The target is the probable chemoreceptor glutamine deamidase CheD from Clostridiaceae. Its site consists largely of loops, flanked by strands and a short stretch of helix.

Target sequence: MKVGIADYKIGTSPQKLITLGLGSCVGIALYDKVKKVGGLSHIMLPDSTAFHRDVKEEKFADTAIPKMIRELCGGSLNTRNLVAKIAGGASMFKFPDKKMTSDIGRRNVEAVEKVLNELGIPILGSHTGGSVGRTMVVDLETFVVDIRTASKSITVL

The starting design is a 66-residue minibinder that meets this site with two helices: NEELLQRRVEQIERVRRRQAKIAEKEFEKRVKKEGKKNKKKIFLEVYLWYLSDVEEEIQEIIEEFQ

Folding the sequences together gives this model.
């Protein structure tokens, strides 16, 4: 099942979820290890409250993650059995100002981590930062997550 | 299917690199015209534009293979 940019999908064992094109964006895999159901979200920006228009909830860390959880958990934010794995948050500009005020990839990762921490969801693995794009493949049977890059490297989370 | 997936991963990386170079040039151009005092604002505006163009192009690649 393919997850597009600024979107999420819910699936069940033994399905696989995939999202391509994680540059500065972050992929968030959530899994209920008891029910063997999960989701994969592809967020673009950290904070929906900075925008007054074009508030598609799936686009932002602060709105997409809770929305996906409610759908996964039958309309509630019941997070007791949920675990997470995340990837993305690359810096896509080679020579940015060293002042560090403009690293959107880092801001996305920080926002995702903040939301998951506030909801009590442990992050079991991460592959974030750097300067390369990532593809995230989630196996809902095992919760094994593969991270792929253009160099053909595969990292298992 | 593995070979096709890897080709899509590589195609997407090429798109991101090309668009990032375009955005870097636009950022430099705007900083020269508008001044260093506005760097933070200029960067955010250029980045949001870059993200919009990259999103559209990459989404087409993803949809082609659904």
């Amino acid at each position: 099942m393919k997850v597009g940019i600024a979107d999420y999908k819910i699936g069940t064992s033994p399905q696989k979820l995939i999202t391509l094109g994680l540059g500065s964006c972050v992929g968030i895999a959530l899994y209920d290890k008891v029910k063997k159901v999960g989701g994969l979200s592809h967020i673009m920006l950290p904070d929906s409250t900075a925008f007054h228009r074009d508030v598609k909830e799936e686009k932002f860390a602060d709105t997409a993650i809770p929305k996906m959880i409610r759908e996964l958990c039958g309309g509630s934010l019941n997070t007791r059995n949920l675990v997470a794995k995340i990837a993305g948050g690359a810096s896509m500009f080679k020579f940015p100002d060293k002042k560090m005020t403009s690293d959107i990839g880092r801001r996305n990762v920080e926002a995702v981590e903040k939301v998951l921490n506030e909801l009590g969801i442990p992050i079991l693995g991460s592959h974030t930062g750097g300067s390369v794009g990532r593809t995230m493949v989630v196996d809902l049977e095992t919760f094994v997550v593969d991270i792929r890059t253009a160099s053909k490297s595969i990292t298992v989370l | 299917n593995e070979e096709l997936l890897q080709r899509r991963v590589e195609q997407i990386e090429r798109v991101r690199r090309r668009q990032a170079k375009i955005a870097e040039k636009e950022f430099e151009k705007r900083v020269k015209k508008e001044g260093k005092k506005n760097k933070k604002k200029i960067f955010l505006e250029v980045y949001l534009w870059y993200l919009s163009d990259v999103e559209e192009e990459i989404q087409e690649i993803i949809e082609e293979f659904q």

All structures and binding outcomes here are computed predictions, and none comes from an assay. Each variant is built on, and compared with, the best design so far, called the template.

The first variant changes binder glutamine 6 to lysine, alanine 20 to arginine and tyrosine 47 to phenylalanine. Gln6 hydrogen-bonds to the target backbone at Thr149 and Ala150, Ala20 grazes target Met92 and Phe93, and Tyr47 hydrogen-bonds to target Ser24. Predicted binding strength is far lower than for the template. The variant cannot be placed reliably, so lost hydrogen bonds and crowding by arginine remain conjectures.

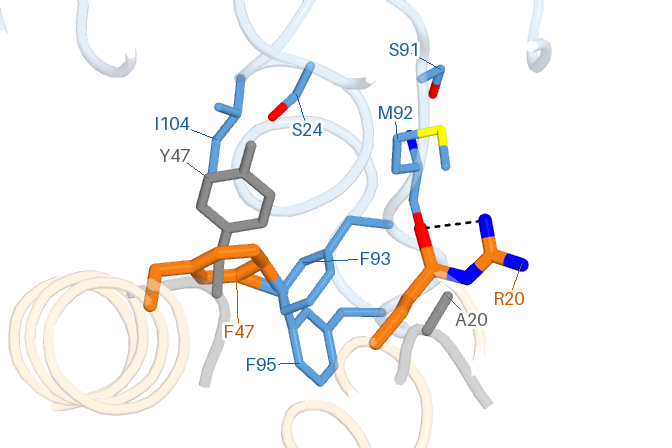
Tyrosine 47 to phenylalanine and alanine 20 to arginine, old side chains gray and new ones orange, with target Ser24, Met92 and Phe93 in blue. Each close-up shows one of several predicted models, with close polar atoms joined by dashes; a bond that most other predictions lack is treated as absent in the text.

Arginine 16 to leucine replaces a residue that hydrogen-bonds to the backbone of target Gly21 and lies against Gly23 and Met92. Modelled binding improves greatly, and this becomes the template. Leu16 rests on target Gly21, while binder Glu24 and Glu28 gain contacts with target Phe95 and Pro96. This patch probably prefers a moderately sized hydrophobe to a long, charged side chain that is costly to bury.

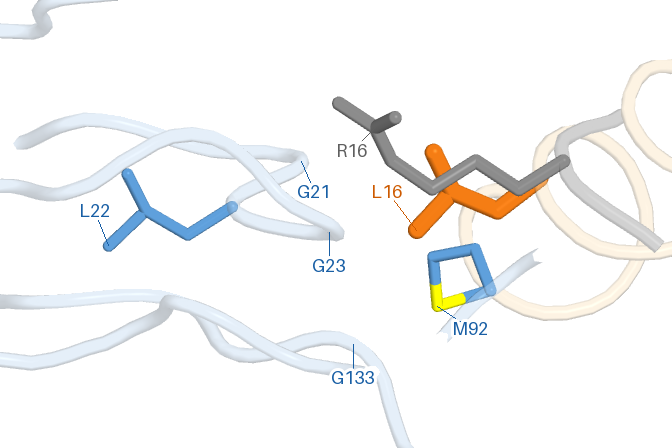
Arginine 16 to leucine, with target Gly21, Gly23 and Met92.

Glutamate 24 to serine shortens a residue that lies along target Phe93 to Phe95 and hydrogen-bonds to the Lys94 backbone. The variant is expected to bind about as well as the template, which stays. Serine keeps that bond and the Phe95 contact, suggesting the charge is dispensable.

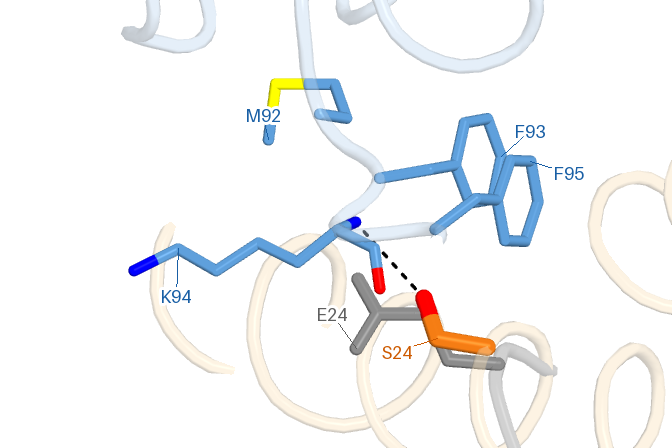
Glutamate 24 to serine, with target Phe93, Lys94 and Phe95.

Glutamate 13 to lysine reverses the charge of a residue that hydrogen-bonds to the backbone of target Gly133 and touches Ala150. Computed binding strength falls far below the template's. No dependable arrangement emerges, but a lysine side chain cannot accept a hydrogen bond, which may explain the loss.

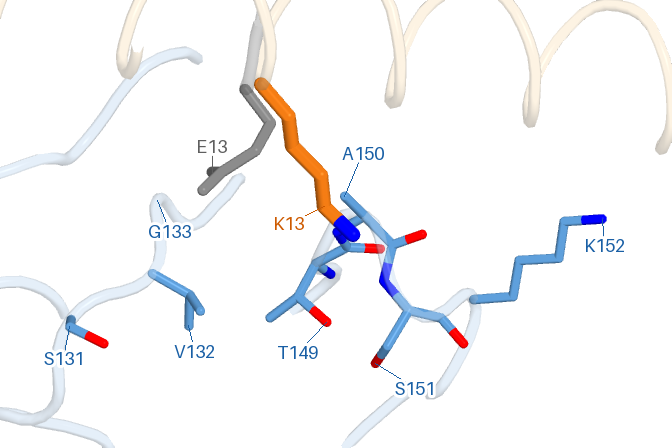
Glutamate 13 to lysine, overlaid on the template's pose, with target Gly133 and Ala150.

Glutamate 24 to aspartate comes with isoleucine 58 to phenylalanine. Glu24 holds the target's Lys94 loop, while Ile58 only brushes target Leu20 and Gly21. Predicted binding worsens. Asp24 retains the loop and Phe58 reaches target Ile5 and Gly21, but contacts with target Cys25, Pro96 and Asp97 disappear. Either mutation could be shifting the binder.

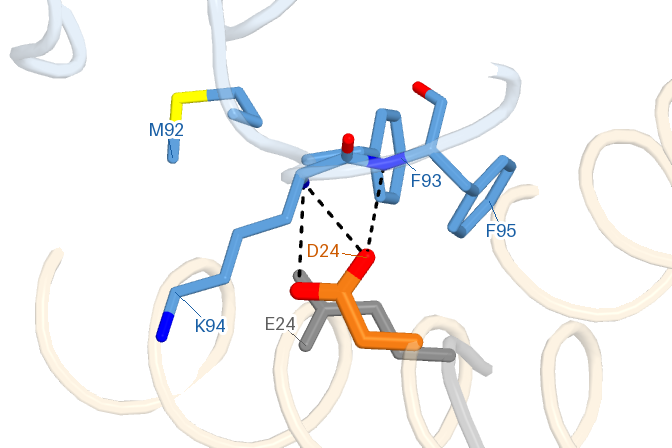
Glutamate 24 to aspartate, with target Phe93, Lys94 and Phe95.

The next variant changes glutamine 6 to asparagine, glutamate 10 to serine and tyrosine 50 to methionine. The original residues touch target Thr149, Ala150 and Phe93, respectively. It is expected to bind much like the template and is not adopted. Asn6 and Ser10 nearly lose contact, while Met50 still meets Phe93. A new salt bridge from binder Glu55 to target Lys2 may compensate.

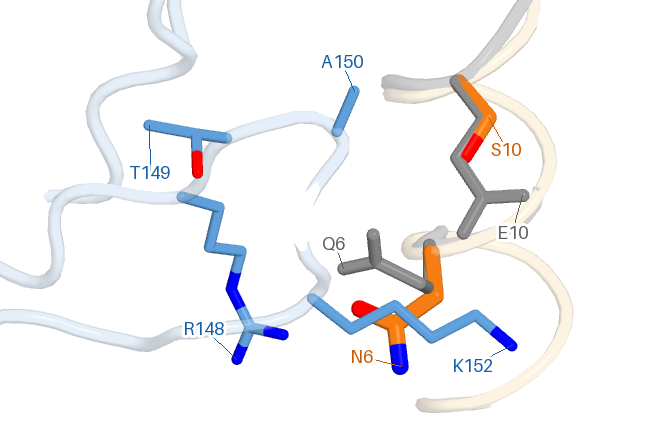
Glutamine 6 to asparagine and glutamate 10 to serine, with target Arg148, Thr149 and Ala150.

Phenylalanine 43 to tyrosine adds a hydroxyl to a ring seated against target Phe95 and Ile104. Modelled binding strength is far lower than the template's. Tyr43 gains contacts, including a hydrogen bond to the Ile104 backbone, though the binder loses touches at target Gly21 and Phe51. The local contacts do not explain the drop; burying the hydroxyl may be costly.

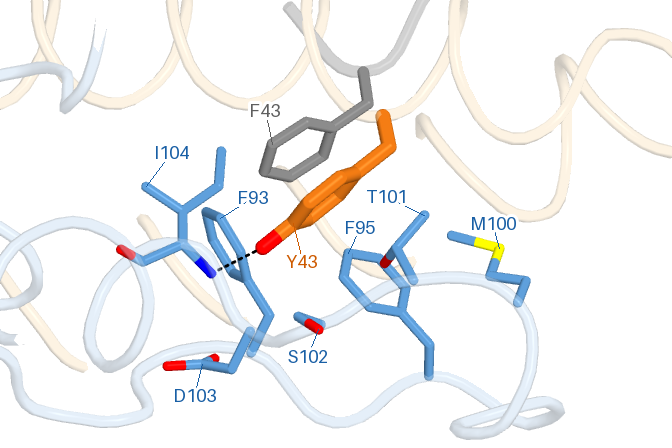
Phenylalanine 43 to tyrosine, with target Phe93, Phe95, Met100 and Ile104.

Lysine 39 to alanine is paired with glutamate 55 to asparagine. Lys39 forms a salt bridge with target Asp97 and touches Met100, and Glu55 rests on target Ile5. Predicted binding holds, and the template is unchanged. The Met100 and Ile5 contacts survive, so the salt bridge appears to add little.

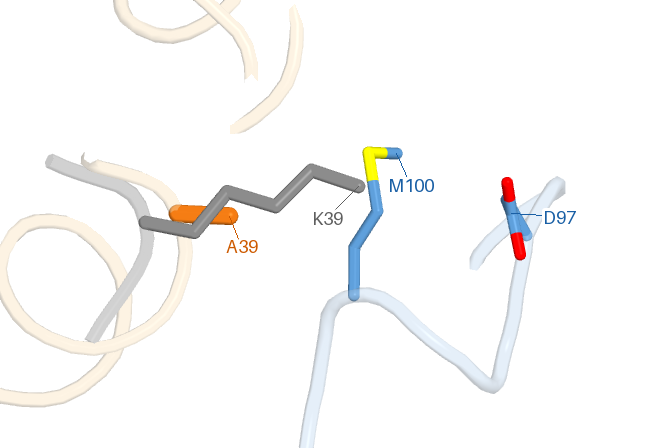
Lysine 39 to alanine, with target Asp97 and Met100.

Leucine 16 to serine and glutamate 55 to leucine alter residues touching target Gly21 and Ile5, respectively. This variant is expected to bind far less avidly than the template. Leu55 keeps its contact, but Ser16 only skims target Met92. Lost hydrophobic bulk at 16 is a plausible cause, although the mutations are not separated.

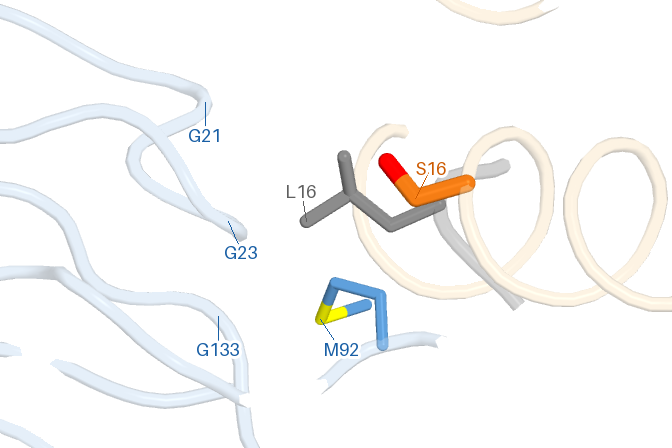
Leucine 16 to serine, with target Gly21, Gly23 and Met92.

Alanine 23 to histidine accompanies glutamate 24 to leucine. Both original residues touch target Phe93, and Glu24 hydrogen-bonds to the target's Lys94 backbone. Computed binding holds steady, and neither mutation is kept. His23 makes little contact, and Leu24 lies against target Lys94 and Phe95 without the hydrogen bond, which therefore seems replaceable.

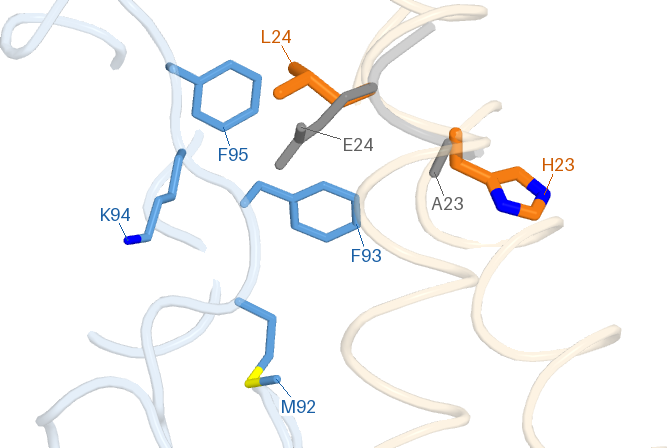
Glutamate 24 to leucine and alanine 23 to histidine, with target Phe93, Lys94 and Phe95.

Valine 9 to threonine is combined with leucine 51 to isoleucine. Val9 sits against target Thr135, Arg148 and Thr149, and Leu51 against target Cys25 and Met44. Predicted binding strength is higher than for the template, and both mutations carry forward. Thr9 hydrogen-bonds to target Thr135, binder Gln6 gains a bond to Arg148, and Ile51 meets target Ile5 and Met44. Threonine offers a polar partner while keeping valine's shape, though either mutation could supply the gain.

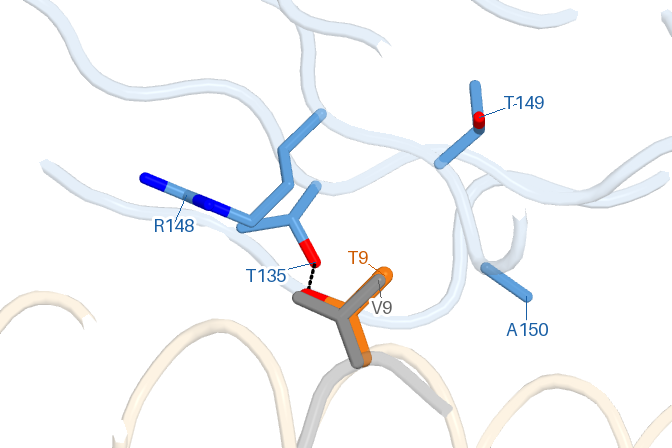
Valine 9 to threonine, with target Thr135, Arg148 and Thr149.

Next come arginine 8 to methionine, lysine 39 to alanine and lysine 40 to proline. Arg8 lies near target Lys2, and both binder lysines graze target Met100. Modelled binding improves, and all three enter the template. Met8 and Pro40 make no lasting contact, while binder Ala39 and Lys36 settle against Met100. Relief of charge repulsion at Lys2 may help, as may a reshaped start to the second helix.

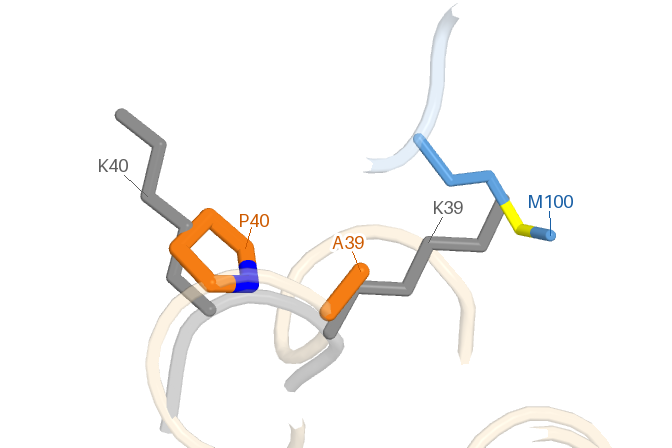
Lysine 39 to alanine and lysine 40 to proline, with target Met100.

Glutamate 13 to leucine and glutamate 55 to isoleucine replace the hydrogen-bond partner of target Gly133 and a neighbour of target Ile5. The variant is expected to bind far less avidly than the template. Its placement is uncertain, but the earlier lysine result points toward the loss of Glu13.

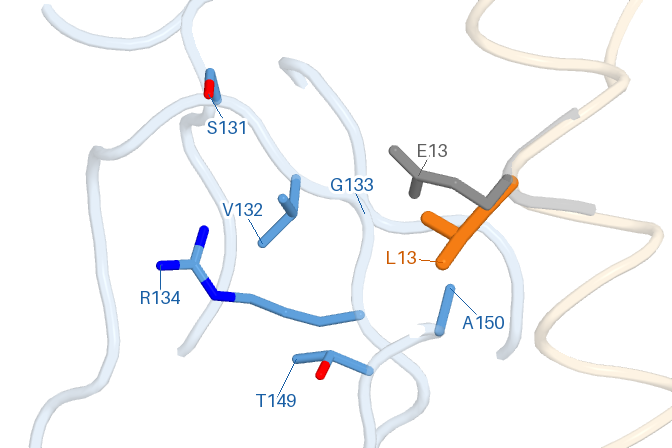
Glutamate 13 to leucine, overlaid on the template's pose, with target Gly133 and Ala150.

Another variant changes phenylalanine 27 to leucine, leucine 44 to glutamine and tyrosine 47 to histidine. Phe27 covers target Phe95, Met100 and Thr101, and Leu44 touches target Phe51. Tyr47 hydrogen-bonds to the target's Met44 backbone amid Leu45, Phe93 and Ile104. Computed binding strength is far below the template's. Leu27 retains only Phe95, Gln44 scarcely reaches Phe51, and His47 keeps just Phe93 and Ile104. Thinner hydrophobic packing across these positions is the likely reason.

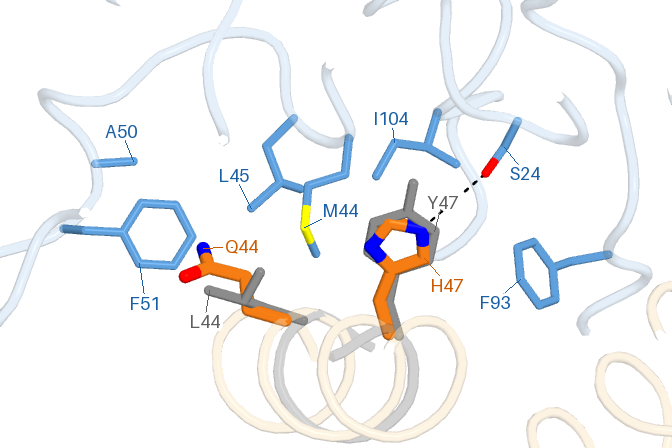
Tyrosine 47 to histidine and leucine 44 to glutamine, with target Met44, Phe51 and Phe93.

Leucine 16 to arginine joins glutamate 24 to aspartate and isoleucine 58 to arginine. Leu16 now touches target Gly23 and Met92, Glu24 the target's Lys94 loop, and Ile58 target Leu20. Predicted binding worsens sharply. Arg16 meets target Gly21 and Met92, Asp24 keeps the loop, and Arg58 hydrogen-bonds to the target backbone at Val3 and Leu20. Restoring Arg16 probably contributes, given the earlier single mutation there.

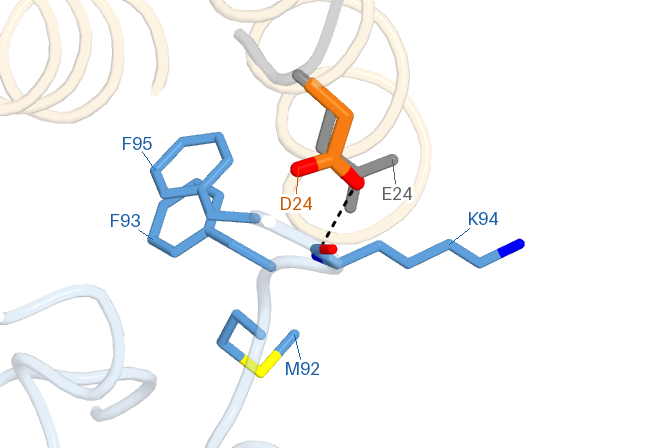
Glutamate 24 to aspartate, with target Met92 through Phe95.

Glutamate 2 to leucine and glutamate 10 to aspartate alter a salt bridge to target Arg148 and a contact with target Ala150. The variant is expected to bind about as well as the template, which remains in place. Both new residues make only glancing contact, suggesting these interactions matter little.

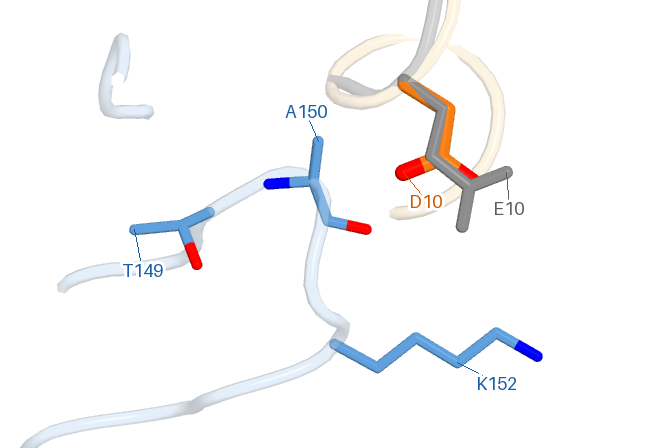
Glutamate 10 to aspartate, with target Thr149, Ala150 and Lys152.

Leucine 5 to lysine changes a residue nestled against target Ile18, Thr135 and Arg148. Modelled binding strength is far lower than for the template. No trustworthy complex results; presumably a positive charge is ill suited to a partly hydrophobic spot beside an arginine.

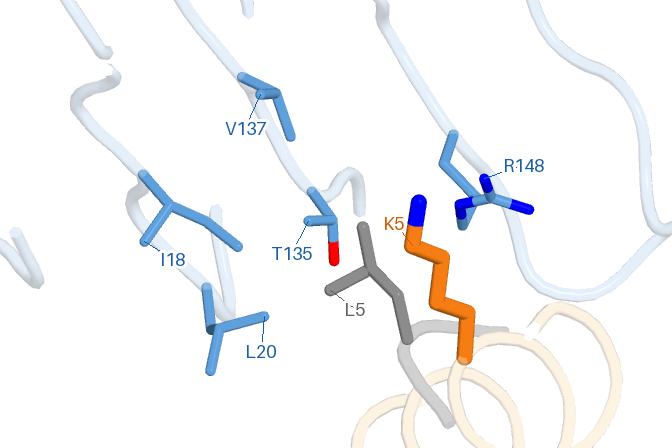
Leucine 5 to lysine, overlaid on the template's pose, with target Ile18, Thr135 and Arg148.

Leucine 5 to glutamate comes with glutamate 10 to arginine and glutamate 24 to lysine. The original residues touch the target's Ile18 patch, Ala150 and Lys94 loop, respectively. Predicted binding worsens greatly. Glu5 forms a salt bridge with target Arg148 but gives up leucine's packing, Arg10 keeps Ala150, and Lys24 nearly leaves the loop. Binder Gln6 and Thr9 lose their hydrogen bonds to target Arg148 and Thr135. This fits a need for a hydrophobe at 5, though the other mutations may contribute.

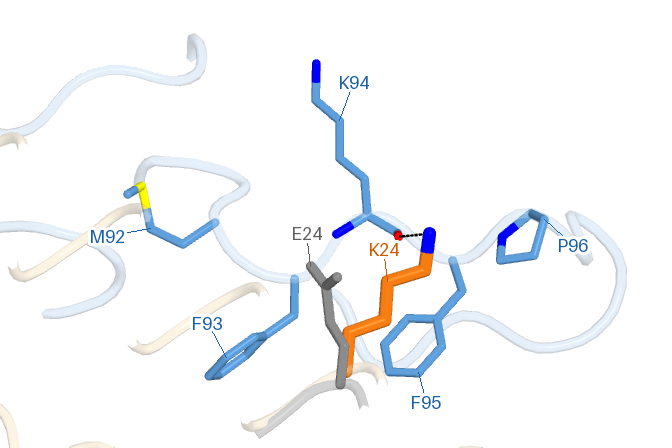
Glutamate 24 to lysine, with target Lys94, Phe95 and Pro96.

The best design overall carries Met8, Thr9, Leu16, Ala39, Pro40 and Ile51. It is predicted to bind far better than the starting design, with a confidently modelled interface.

Final sequence: NEELLQRMTEQIERVLRRQAKIAEKEFEKRVKKEGKKNAPKIFLEVYLWYISDVEEEIQEIIEEFQ

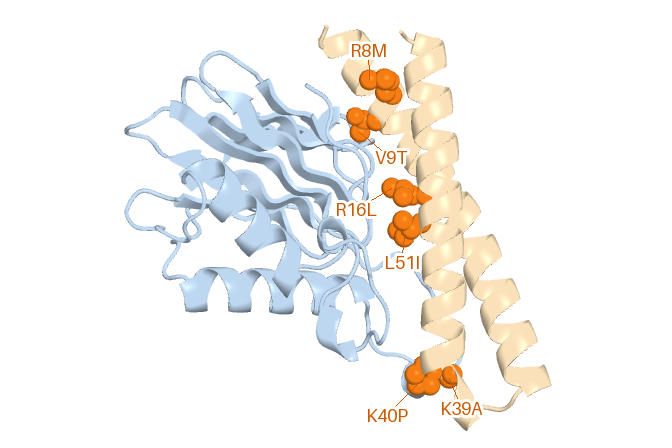
The final complex, with the target pale blue, the binder pale orange and the mutated side chains as orange spheres.

On the binder's first helix, the predictions favor leucine at 5 against target Ile18, glutamate at 13 for the target's Gly133 backbone, and leucine at 16 against target Gly23 and Met92. On the second, they favor phenylalanine at 43 among target Phe93, Phe95 and Ile104. Single mutations support each of these choices.

Combined mutations give less direct support for aromatic residues at binder positions 27 and 47, aliphatic ones at 44 and 58, Thr9 together with Ile51, and the replacement of positive charges by Met8, Ala39 and Pro40. Positions 2, 6, 10, 23, 24, 50 and 55 tolerate at least some substitutions.

The predictions disfavor charge at 5, loss of the carboxylate at 13, arginine or probably a small polar residue at 16, and a hydroxyl on the ring at 43. An added hydrogen bond or salt bridge does not reliably improve predicted binding, so hydrophobic fit and the Glu13 contact are the features to preserve first.